The binder covers a patch of a bacterial DUF4176 domain-containing protein where helices, loops and a short strand meet. The surface is largely hydrophobic, with charged side chains scattered across it.

Target sequence: MDQQQKELWVTALTSSNLAEQETIPLLSELGLIFGGQPQLAQKVYRSFINQETSYEHKPRIGAIIHVAFDYEAGSVSFDWLKKQVSLTFSNFKYFMGLIDVIFTEIYPIGTIVELDEELLKDEIKGLFTIGELGLFVSIQGRKLTIPETQMFIDYVGSLWPFGLQAEVAPIYFNTMMIKKVIAEGPTNRYEEKYAYEVLRKRLVQEAKYSCTYL

Starting binder, a 71-residue minibinder: RKTRLRSETRPDGDTIYIFSVSDDDDDDDARIRNVLIRNPNGLVLKVLRADADTPEEAEKVLSYARTYKPR

A model of the two together, with the target as the first chain:
């Protein structure tokens, strides 16, 4: 993560009403840890989606981060460094969504990804699995805002290698569906600037987040 | 104007998210503007821009979303 992302994170977190002022430093450090480890945040949120009771992150160096999900109270607790902060489910979703929009990698247009077929229902698998190739998608759009909402969809694309075809609907998906990056699309200074200025900074400033965290 | 969100789960486990606008907080006749059908693991089955201003129009949009299958 770079200095611009860290500054964007601090500004966005401190202007939010997620938690009491005294717990903001703990949340800030947790957000930097989750934002710096691209799969950790996904594993925490997937544990929540799967209705697990807790998730534990044991780094090679440093203290264990324990995340507990209380579905009766509707709250999530983070225990780290002998400190605790609790968030409502609503605030937890916003917290994870903010980390996502600021820190998650934004793949360039033309990137080819494999979507995780094990996350699909059997009826859907039949629509996408062609000739045992796996479910490959070429990214054609990124962070598509839904009008009159505070939401965006992470990606839109078409089946690779076939591309866009008449009467075949595009495929909308969020980052958590990505199993593997097959080939990264081209990038240059203009692409990098657009990704940061529009697909991170502007979305954060407009308080928009991925529909993943609905 | 306020944007409102509600959801319902289809029998197949996918979720329909219904985005409406209303002129005040207590108006249950909110007009549907967008419907999102999403798999909880991150596949977005459909994004539907709807303009349903009446209960009859709203029911047609919801009936479509409840039975939608991708092709």
């Amino acid at each position: 993560m770079d200095q611009q992302q860290k500054e964007l994170w601090v500004t966005a977190l401190t202007s939010s009403n997620l938690a009491e002022q005294e717990t903001i430093p703990l949340l800030s450090e947790l957000g930097l840890i989750f934002g710096g480890q691209p799969q950790l945040a996904q594993k925490v949120y997937r544990s929540f989606i799967n209705q697990e009771t807790s998730y534990e992150h044991k780094p090679r160096i440093g203290a264990i981060i324990h995340v507990a999900f209380d579905y009766e109270a509707g709250s999530v607790s983070f225990d780290w460094l002998k400190k605790q902060v609790s968030l409502t489910f609503s605030n937890f979703k916003y917290f994870m969504g903010l980390i996502d929009v600021i820190f998650t990698e934004i793949y360039p247009i033309g990137t080819i990804v494999e979507l995780d077929e094990e996350l699909l229902k059997d009826e859907i698998k039949g629509l996408f699995t062609i000739g045992e190739l796996g479910l490959f998608v070429s990214i054609q759009g990124r962070k598509l805002t839904i009008p009159e909402t505070q939401m965006f969809i992470d990606y839109v694309g078409s089946l690779w290698p076939f591309g866009l075809q008449a009467e075949v609907a595009p495929i909308y998906f969020n980052t958590m569906m990505i199993k593997k990056v097959i080939a990264e699309g081209p990038t240059n200074r203009y692409e990098e600037k657009y990704a940061y200025e529009v697909l991170r900074k502007r979305l954060v400033q407009e308080a928009k987040y991925s529909c993943t965290y609905l | 104007r306020k944007t409102r969100l509600r959801s319902e789960t289809r029998p197949d486990g996918d979720t329909i998210y219904i985005f409406s606008v209303s002129d005040d907080d207590d108006d249950d006749d909110a007009r549907i503007r967008n419907v999102l059908i999403r798999n909880p693991n991150g596949l977005v089955l459909k994004v539907l821009r709807a303009d349903a201003d009446t209960p009859e129009e709203a029911e047609k949009v919801l009936s479509y979303a409840r039975t939608y299958k991708p092709r």

At the outset, the binder's fourth strand pairs with the target backbone through binder G42 and V44, while its other strands reach target I146 to M151 and C211 to L214. All structures and effects described here come from computation, with no experimental test. Each design mutates the running best, initially the starting binder, and is compared with it.

## Design 1

What does P40M/N41L/L43F/R71Y do to the starting binder?

Prediction: It ranks far lower. Binder N41, in a loop, had rested against target L119, and binder L43, on strand 4, against target L120 and M177. The other two positions were peripheral. Losing proline's rigidity or adding a bulky ring could disturb this region, but the model cannot place the mutant reliably, so the cause stays open.

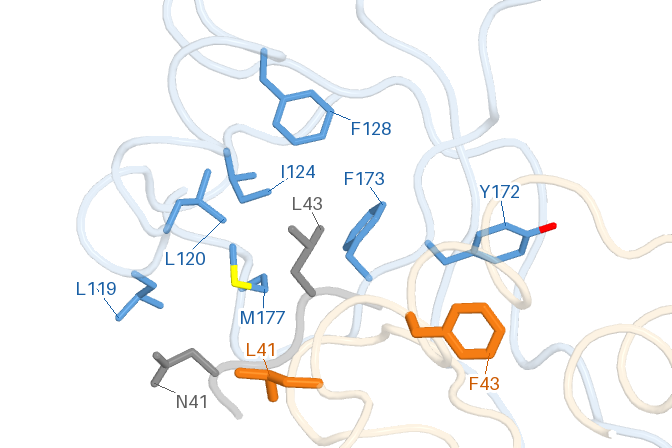
L43F and N41L laid onto the earlier pose near target L119, L120 and M177, with old side chains gray, new ones orange and target residues blue. Each close-up shows one of several predicted models, with close polar atoms joined by dashes; only those that persist from model to model count as bonds in the text.

## Design 2

How does D12K/R33W/N41K/R49L compare?

Prediction: This is expected to be a much weaker binder, and no dependable complex emerges. Binder loop residue D12 had formed a salt bridge with target K121, which lysine could turn into repulsion. N41K adds a charge beside hydrophobic target L119, while binder R33 and R49 had only grazed the target.

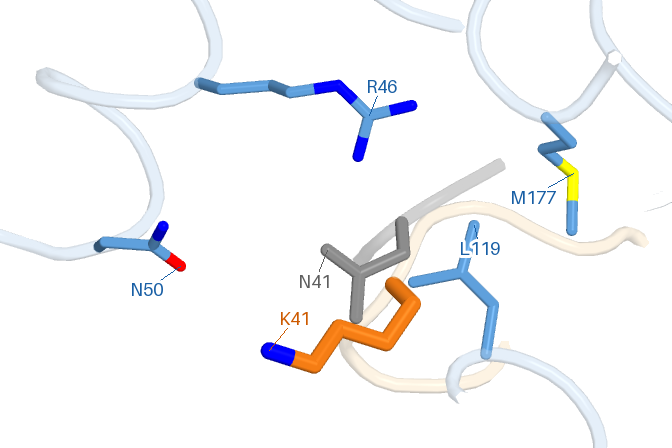
N41K with target R46, N50, L119 and M177.

## Design 3

What happens with D12Q/R38Y?

Prediction: The rank is about the same. Binder Q12 keeps a backbone hydrogen bond to target K121, giving up both the salt bridge and an unfavorable proximity to target E123. On strand 3, binder Y38 trades arginine's contacts with target C211 and T212 for a hydrogen bond to target N174. Binder P70 also leaves target I124. Gains and losses may cancel, and the starting binder stays the running best.

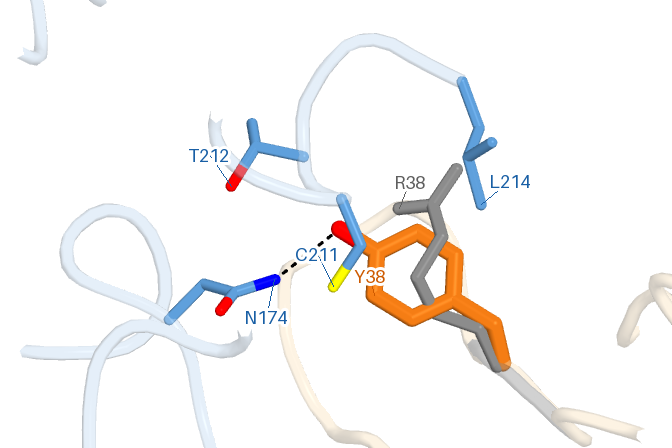
R38Y with target N174, C211, T212 and L214.

## Design 4

What is the effect of R38M/R49Q?

Prediction: The modelled interaction gets stronger. Binder M38 still lies against target C211, though without arginine's hydrogen bond to that residue's backbone or its contact with target T212. On strand 4, binder Q49 only skims target P147, as arginine did. An uncharged, flexible methionine may suit the cysteine better, but the contacts show no clear gain and neither mutation is tested alone. Both are carried forward.

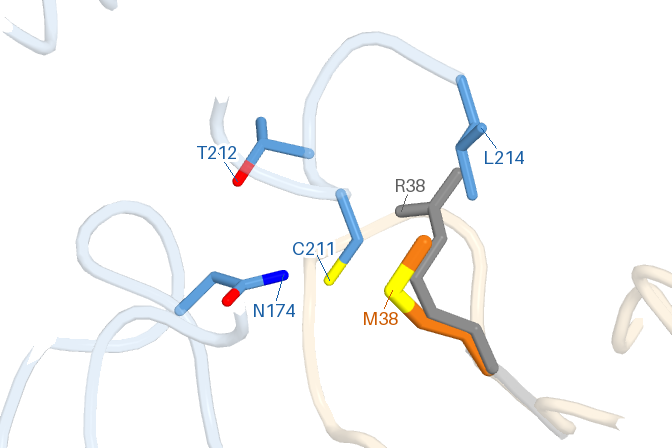
R38M with target N174, C211, T212 and L214.

## Design 5

Where does R4T/D27P/N39D/L43R rank?

Prediction: It ranks higher and becomes the running best. Binder L43 had touched target L120 and M177. R43 lies along target I124, Y172, F173 and M177, hydrogen bonds to the Y172 backbone and forms a salt bridge with target E123. Arginine's long stem can cover hydrophobic surface while its tip reaches polar partners, making it a plausible, though unisolated, source of the gain. Binder positions 4 and 27 have no persistent target contact, and 39 remains marginal.

Elsewhere, binder R33 gains a salt bridge with target E148, and binder N34 and M38 reach target T149 and L214, respectively. Binder T3 and D12 lose hydrogen bonds, and binder L36 leaves target C211.

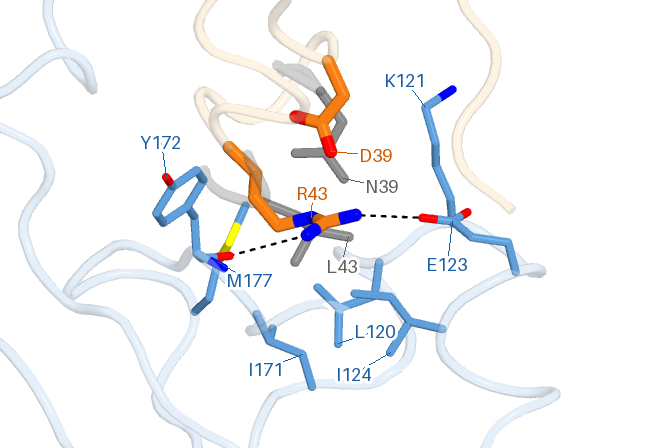
L43R and N39D with target L120, K121, E123, I124, Y172 and M177.

## Design 6

How does the binder respond to R1N/D14N/F19R/Q49I?

Prediction: Its rank falls sharply, and its position on the target becomes uncertain. Binder R1 and D14 had formed salt bridges with target E148 and K121, respectively, and both lose their charge. On strand 2, binder F19 had covered target T149, M151 and L214, a mostly nonpolar patch that probably suits a ring better than a charge. Position 49 was marginal. Any of several changes could be responsible.

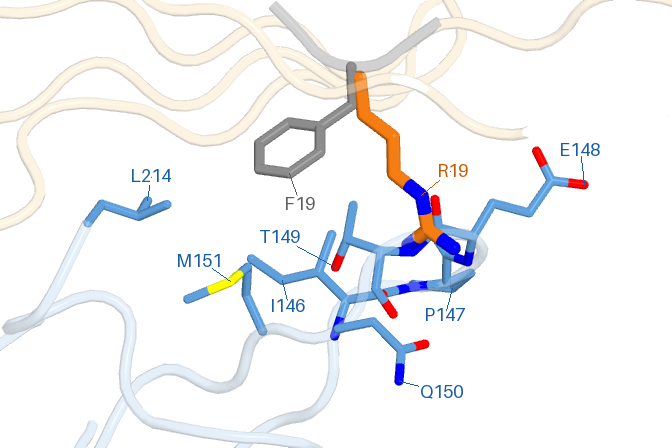
F19R laid onto the earlier pose near target T149, M151 and L214.

## Design 7

What follows from L5F/R43I/P70A/R71H?

Prediction: The modelled interaction gets much weaker. Binder I43 touches target L119 and M177 but lacks arginine's polar bonds and aromatic contacts. At the binder's tail, A70 loosens from target E123 and H71 loses a hydrogen bond to the target E167 backbone. Binder N41 also loses hydrogen bonds to target L119 and N174. Closer contact between binder F5 and target L214 apparently cannot compensate.

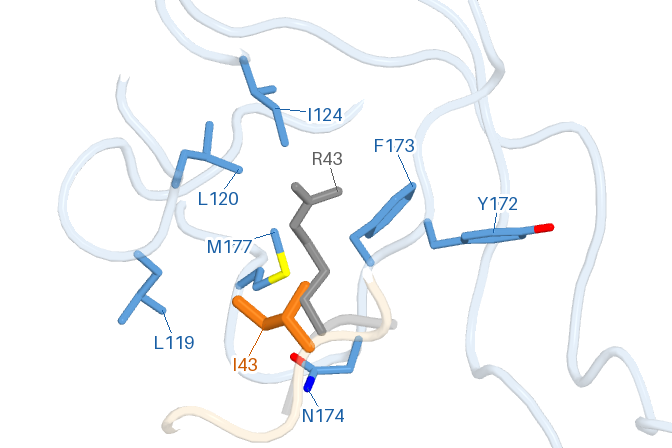
R43I with target L119, L120, I124, Y172, F173 and M177.

## Design 8

How does Y17W/P70L fare?

Prediction: It ranks lower. On strand 2, binder W17 meets target L214 just as tyrosine did, so the larger ring finds no new partner. Binder L70 leans on target I124, where proline had met target E123. Meanwhile, binder R43 loses its links to target E123, Y172 and F173, suggesting that a change in the tail may unsettle it.

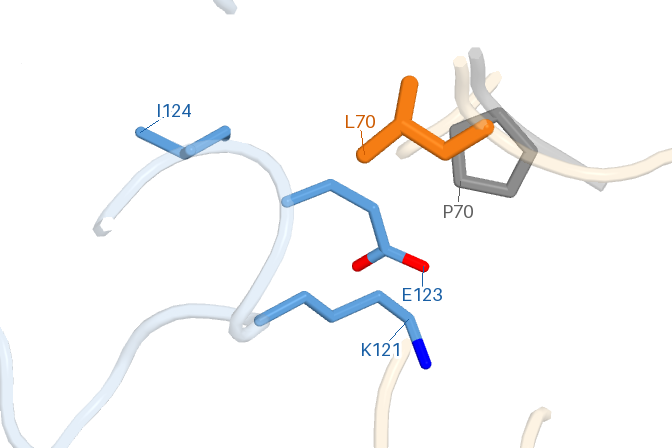
P70L with target K121, E123 and I124.

## Design 9

What does Y17L/L36F change?

Prediction: A much weaker binder is expected, with no trustworthy docked structure. Binder Y17 had sat against target L214, and binder L36, on strand 3, against target I146. Both replacements are hydrophobic, so shape may matter here: leucine has less reach than tyrosine, and phenylalanine could crowd the space leucine filled.

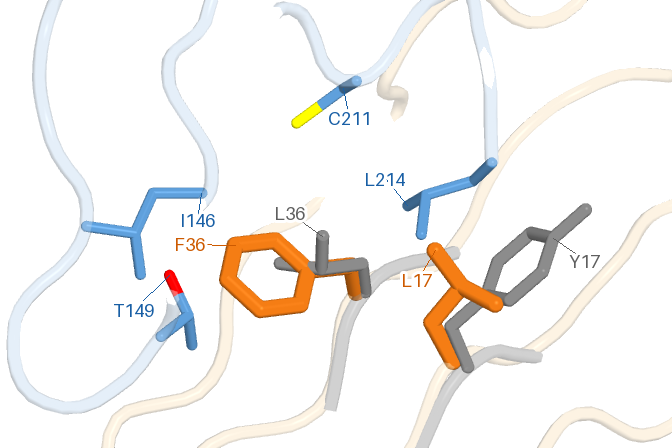
L36F and Y17L laid onto the earlier pose near target I146, T149, C211 and L214.

## Design 10

What comes of T3Y/F19L/N34K/R71W?

Prediction: The design ranks far lower. Binder L19 loses the ring's hold on target M151 and L214 and only brushes T149. On strand 3, binder K34 gains a salt bridge with target E148 and contact with I146, but loses asparagine's hydrogen bond to the target P147 backbone. Binder W71 spreads over target E123, I124 and L127, while binder R43 and P70 lose their links to E123. Binder Y3 stays marginal. The new contacts seem a poor exchange for the old fit.

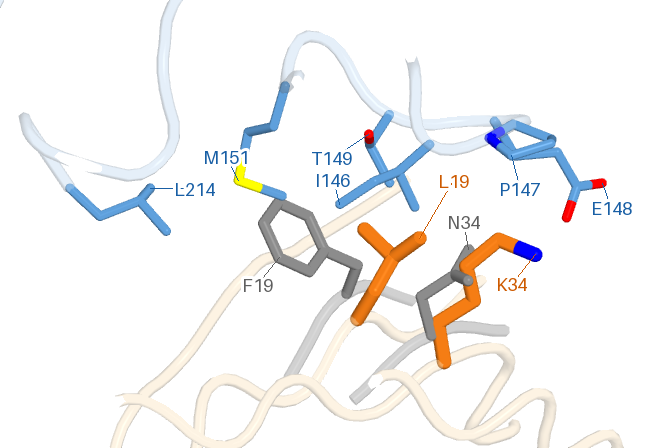
N34K and F19L with target I146, P147, E148, T149, M151 and L214.

## Design 11

What is the result of R1S/P40A?

Prediction: The modelled interaction is essentially unchanged, and neither mutation is kept. Binder S1 gives up the salt bridge with target E148, and binder A40 grazes target I49 as proline did. The bridge from binder R43 to target E123 also disappears. Neither bridge appears essential, perhaps because water competes for exposed charges.

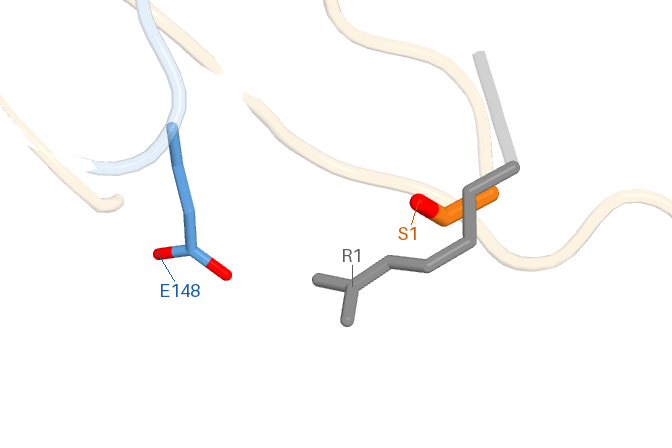
R1S with target E148.

## Design 12

How does N34D/D39Y/N41F/V47I turn out?

Prediction: It ranks much lower, and the model finds no convincing placement. Aspartate at binder position 34 cannot donate asparagine's side-chain hydrogen bond to the target P147 backbone, and it brings negative charge near target E148. Binder N41 had hydrogen bonded to target L119 and N174, and new rings at 39 and 41 may crowd that area. V47I enlarges a side chain already touching target I146. These effects cannot be separated.

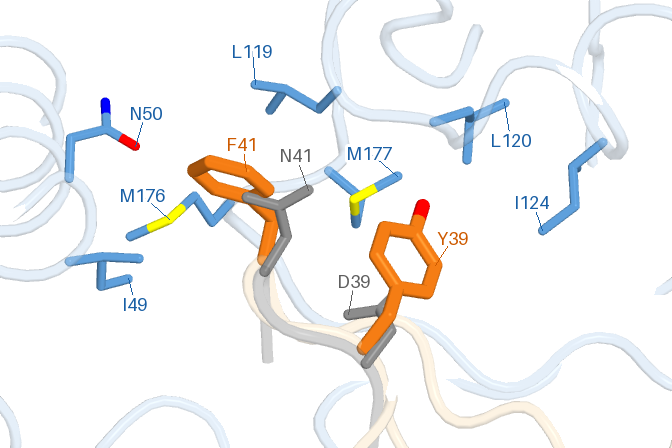
N41F and D39Y with target I49, L119, L120, M176 and M177.

## Design 13

What does the pair R33E/R43I do?

Prediction: Expected binding is much weaker. On strand 3, binder E33 replaces a salt bridge to target E148 with a like charge that hardly makes contact. Binder I43 again touches only target L119 and M177, and binder V47 again shifts from target I146 to Y172. As in Design 7, isoleucine seems unable to stand in for arginine, though the charge reversal may contribute too.

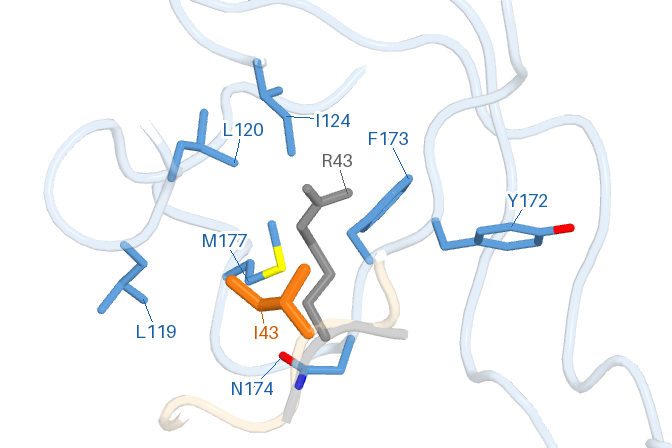
R43I with target L119, L120, I124, Y172, F173 and M177.

## Design 14

Where does R33V/P70S leave the binder?

Prediction: It ranks far below the running best. Binder V33 still touches target E148 but cannot form a salt bridge, and binder S70 pulls back from target E123. Binder N41 loses its hydrogen bond to target N174, and binder R43 slips off target Y172 and F173. Each substitution of P70 has accompanied lost contacts at position 43, hinting that proline steadies this region.

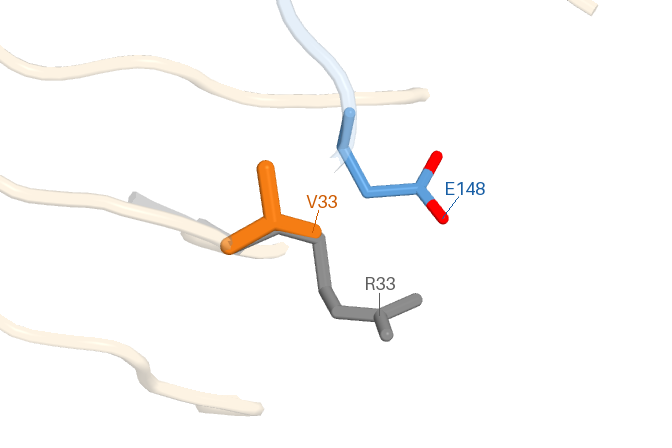
R33V with target E148.

## Design 15

What is the outcome of R1Q/R33S/N34Q/R71M?

Prediction: The modelled interaction weakens greatly, leaving no reliable binding arrangement. Binder R1 and R33 had both paired with target E148, and both charges are removed. Glutamine at binder position 34 may be too long to reproduce the bond to the target P147 backbone, and binder M71 lacks the polar tip for a similar bond to target E167. Since R1 was dispensable in Design 11, the other changes, or their combination with it, are likelier causes.

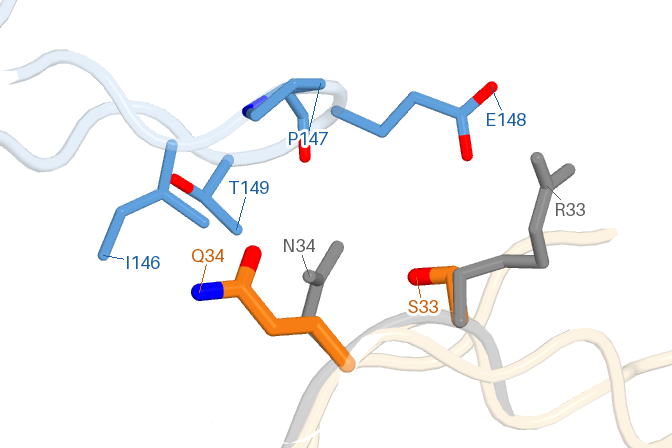
N34Q and R33S laid onto the earlier pose near target I146, P147, E148 and T149.

## Design 16

How does T3V/L5K perform?

Prediction: This is expected to be a stronger binder, and both mutations are kept. On strand 1, binder K5 settles against target L214, which leucine had only grazed, presumably using its long hydrocarbon stem. Binder V3 remains at the fringe of target E148. Valine favors strands and might steady the fold, but the small contact changes do not fully explain the gain.

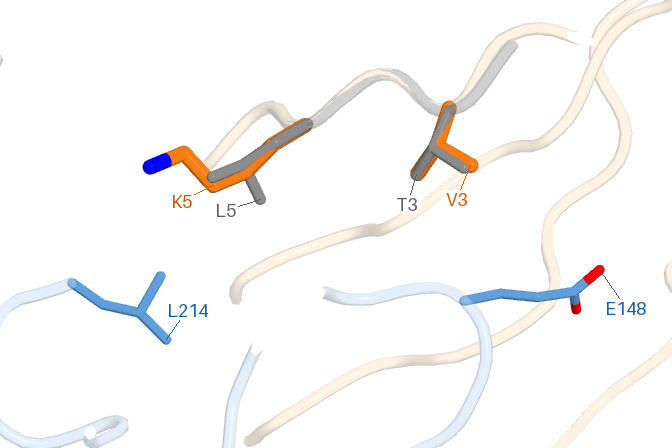
L5K and T3V with target E148 and L214.

## The overall best

Design 16 is the best overall, ranking far above the starting binder with a confidently predicted interface. It carries T3V/R4T/L5K/D27P/R38M/N39D/L43R/R49Q.

Final binder: RKVTKRSETRPDGDTIYIFSVSDDDDPDDARIRNVLIMDPNGRVLKVLQADADTPEEAEKVLSYARTYKPR

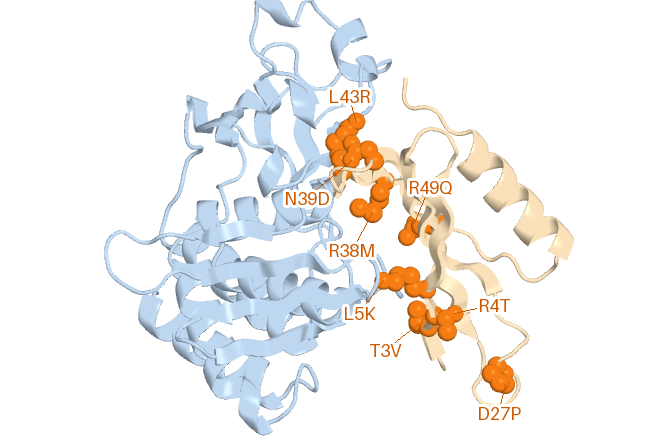
The final complex, with the target pale blue, the binder pale orange and side chains that differ from the start shown as orange spheres.

## What the target wants

The predictions favor a binder strand running along target Y172 to N174. Binder N41 and G42 supply hydrogen bonds, and V44 offers a compact hydrophobic side chain to target I153, Y172 and C211. Position 43 appears to suit a long side chain with a polar tip: the final arginine spans target L120, Y172, F173 and M177 and reaches E123. Proline at binder position 70 may help hold this arrangement.

Across the rest of the sheet, the favored designs have aromatic Y17 and F19, flexible M38 and the stem of K5 around target L214, with F19 also covering target M151. Modestly sized binder L36 and V47 meet target I146. Polar contacts come from binder N34 to the target P147 backbone, binder R33 to target E148 and binder D14 to target K121.

The predictions argue against isoleucine at binder position 43, losing the ring at 19, removing the positive charge at 33, replacing N34, N41 or P70, and adding bulk at 36. Because every design combines mutations, these cautions are inferences about individual positions.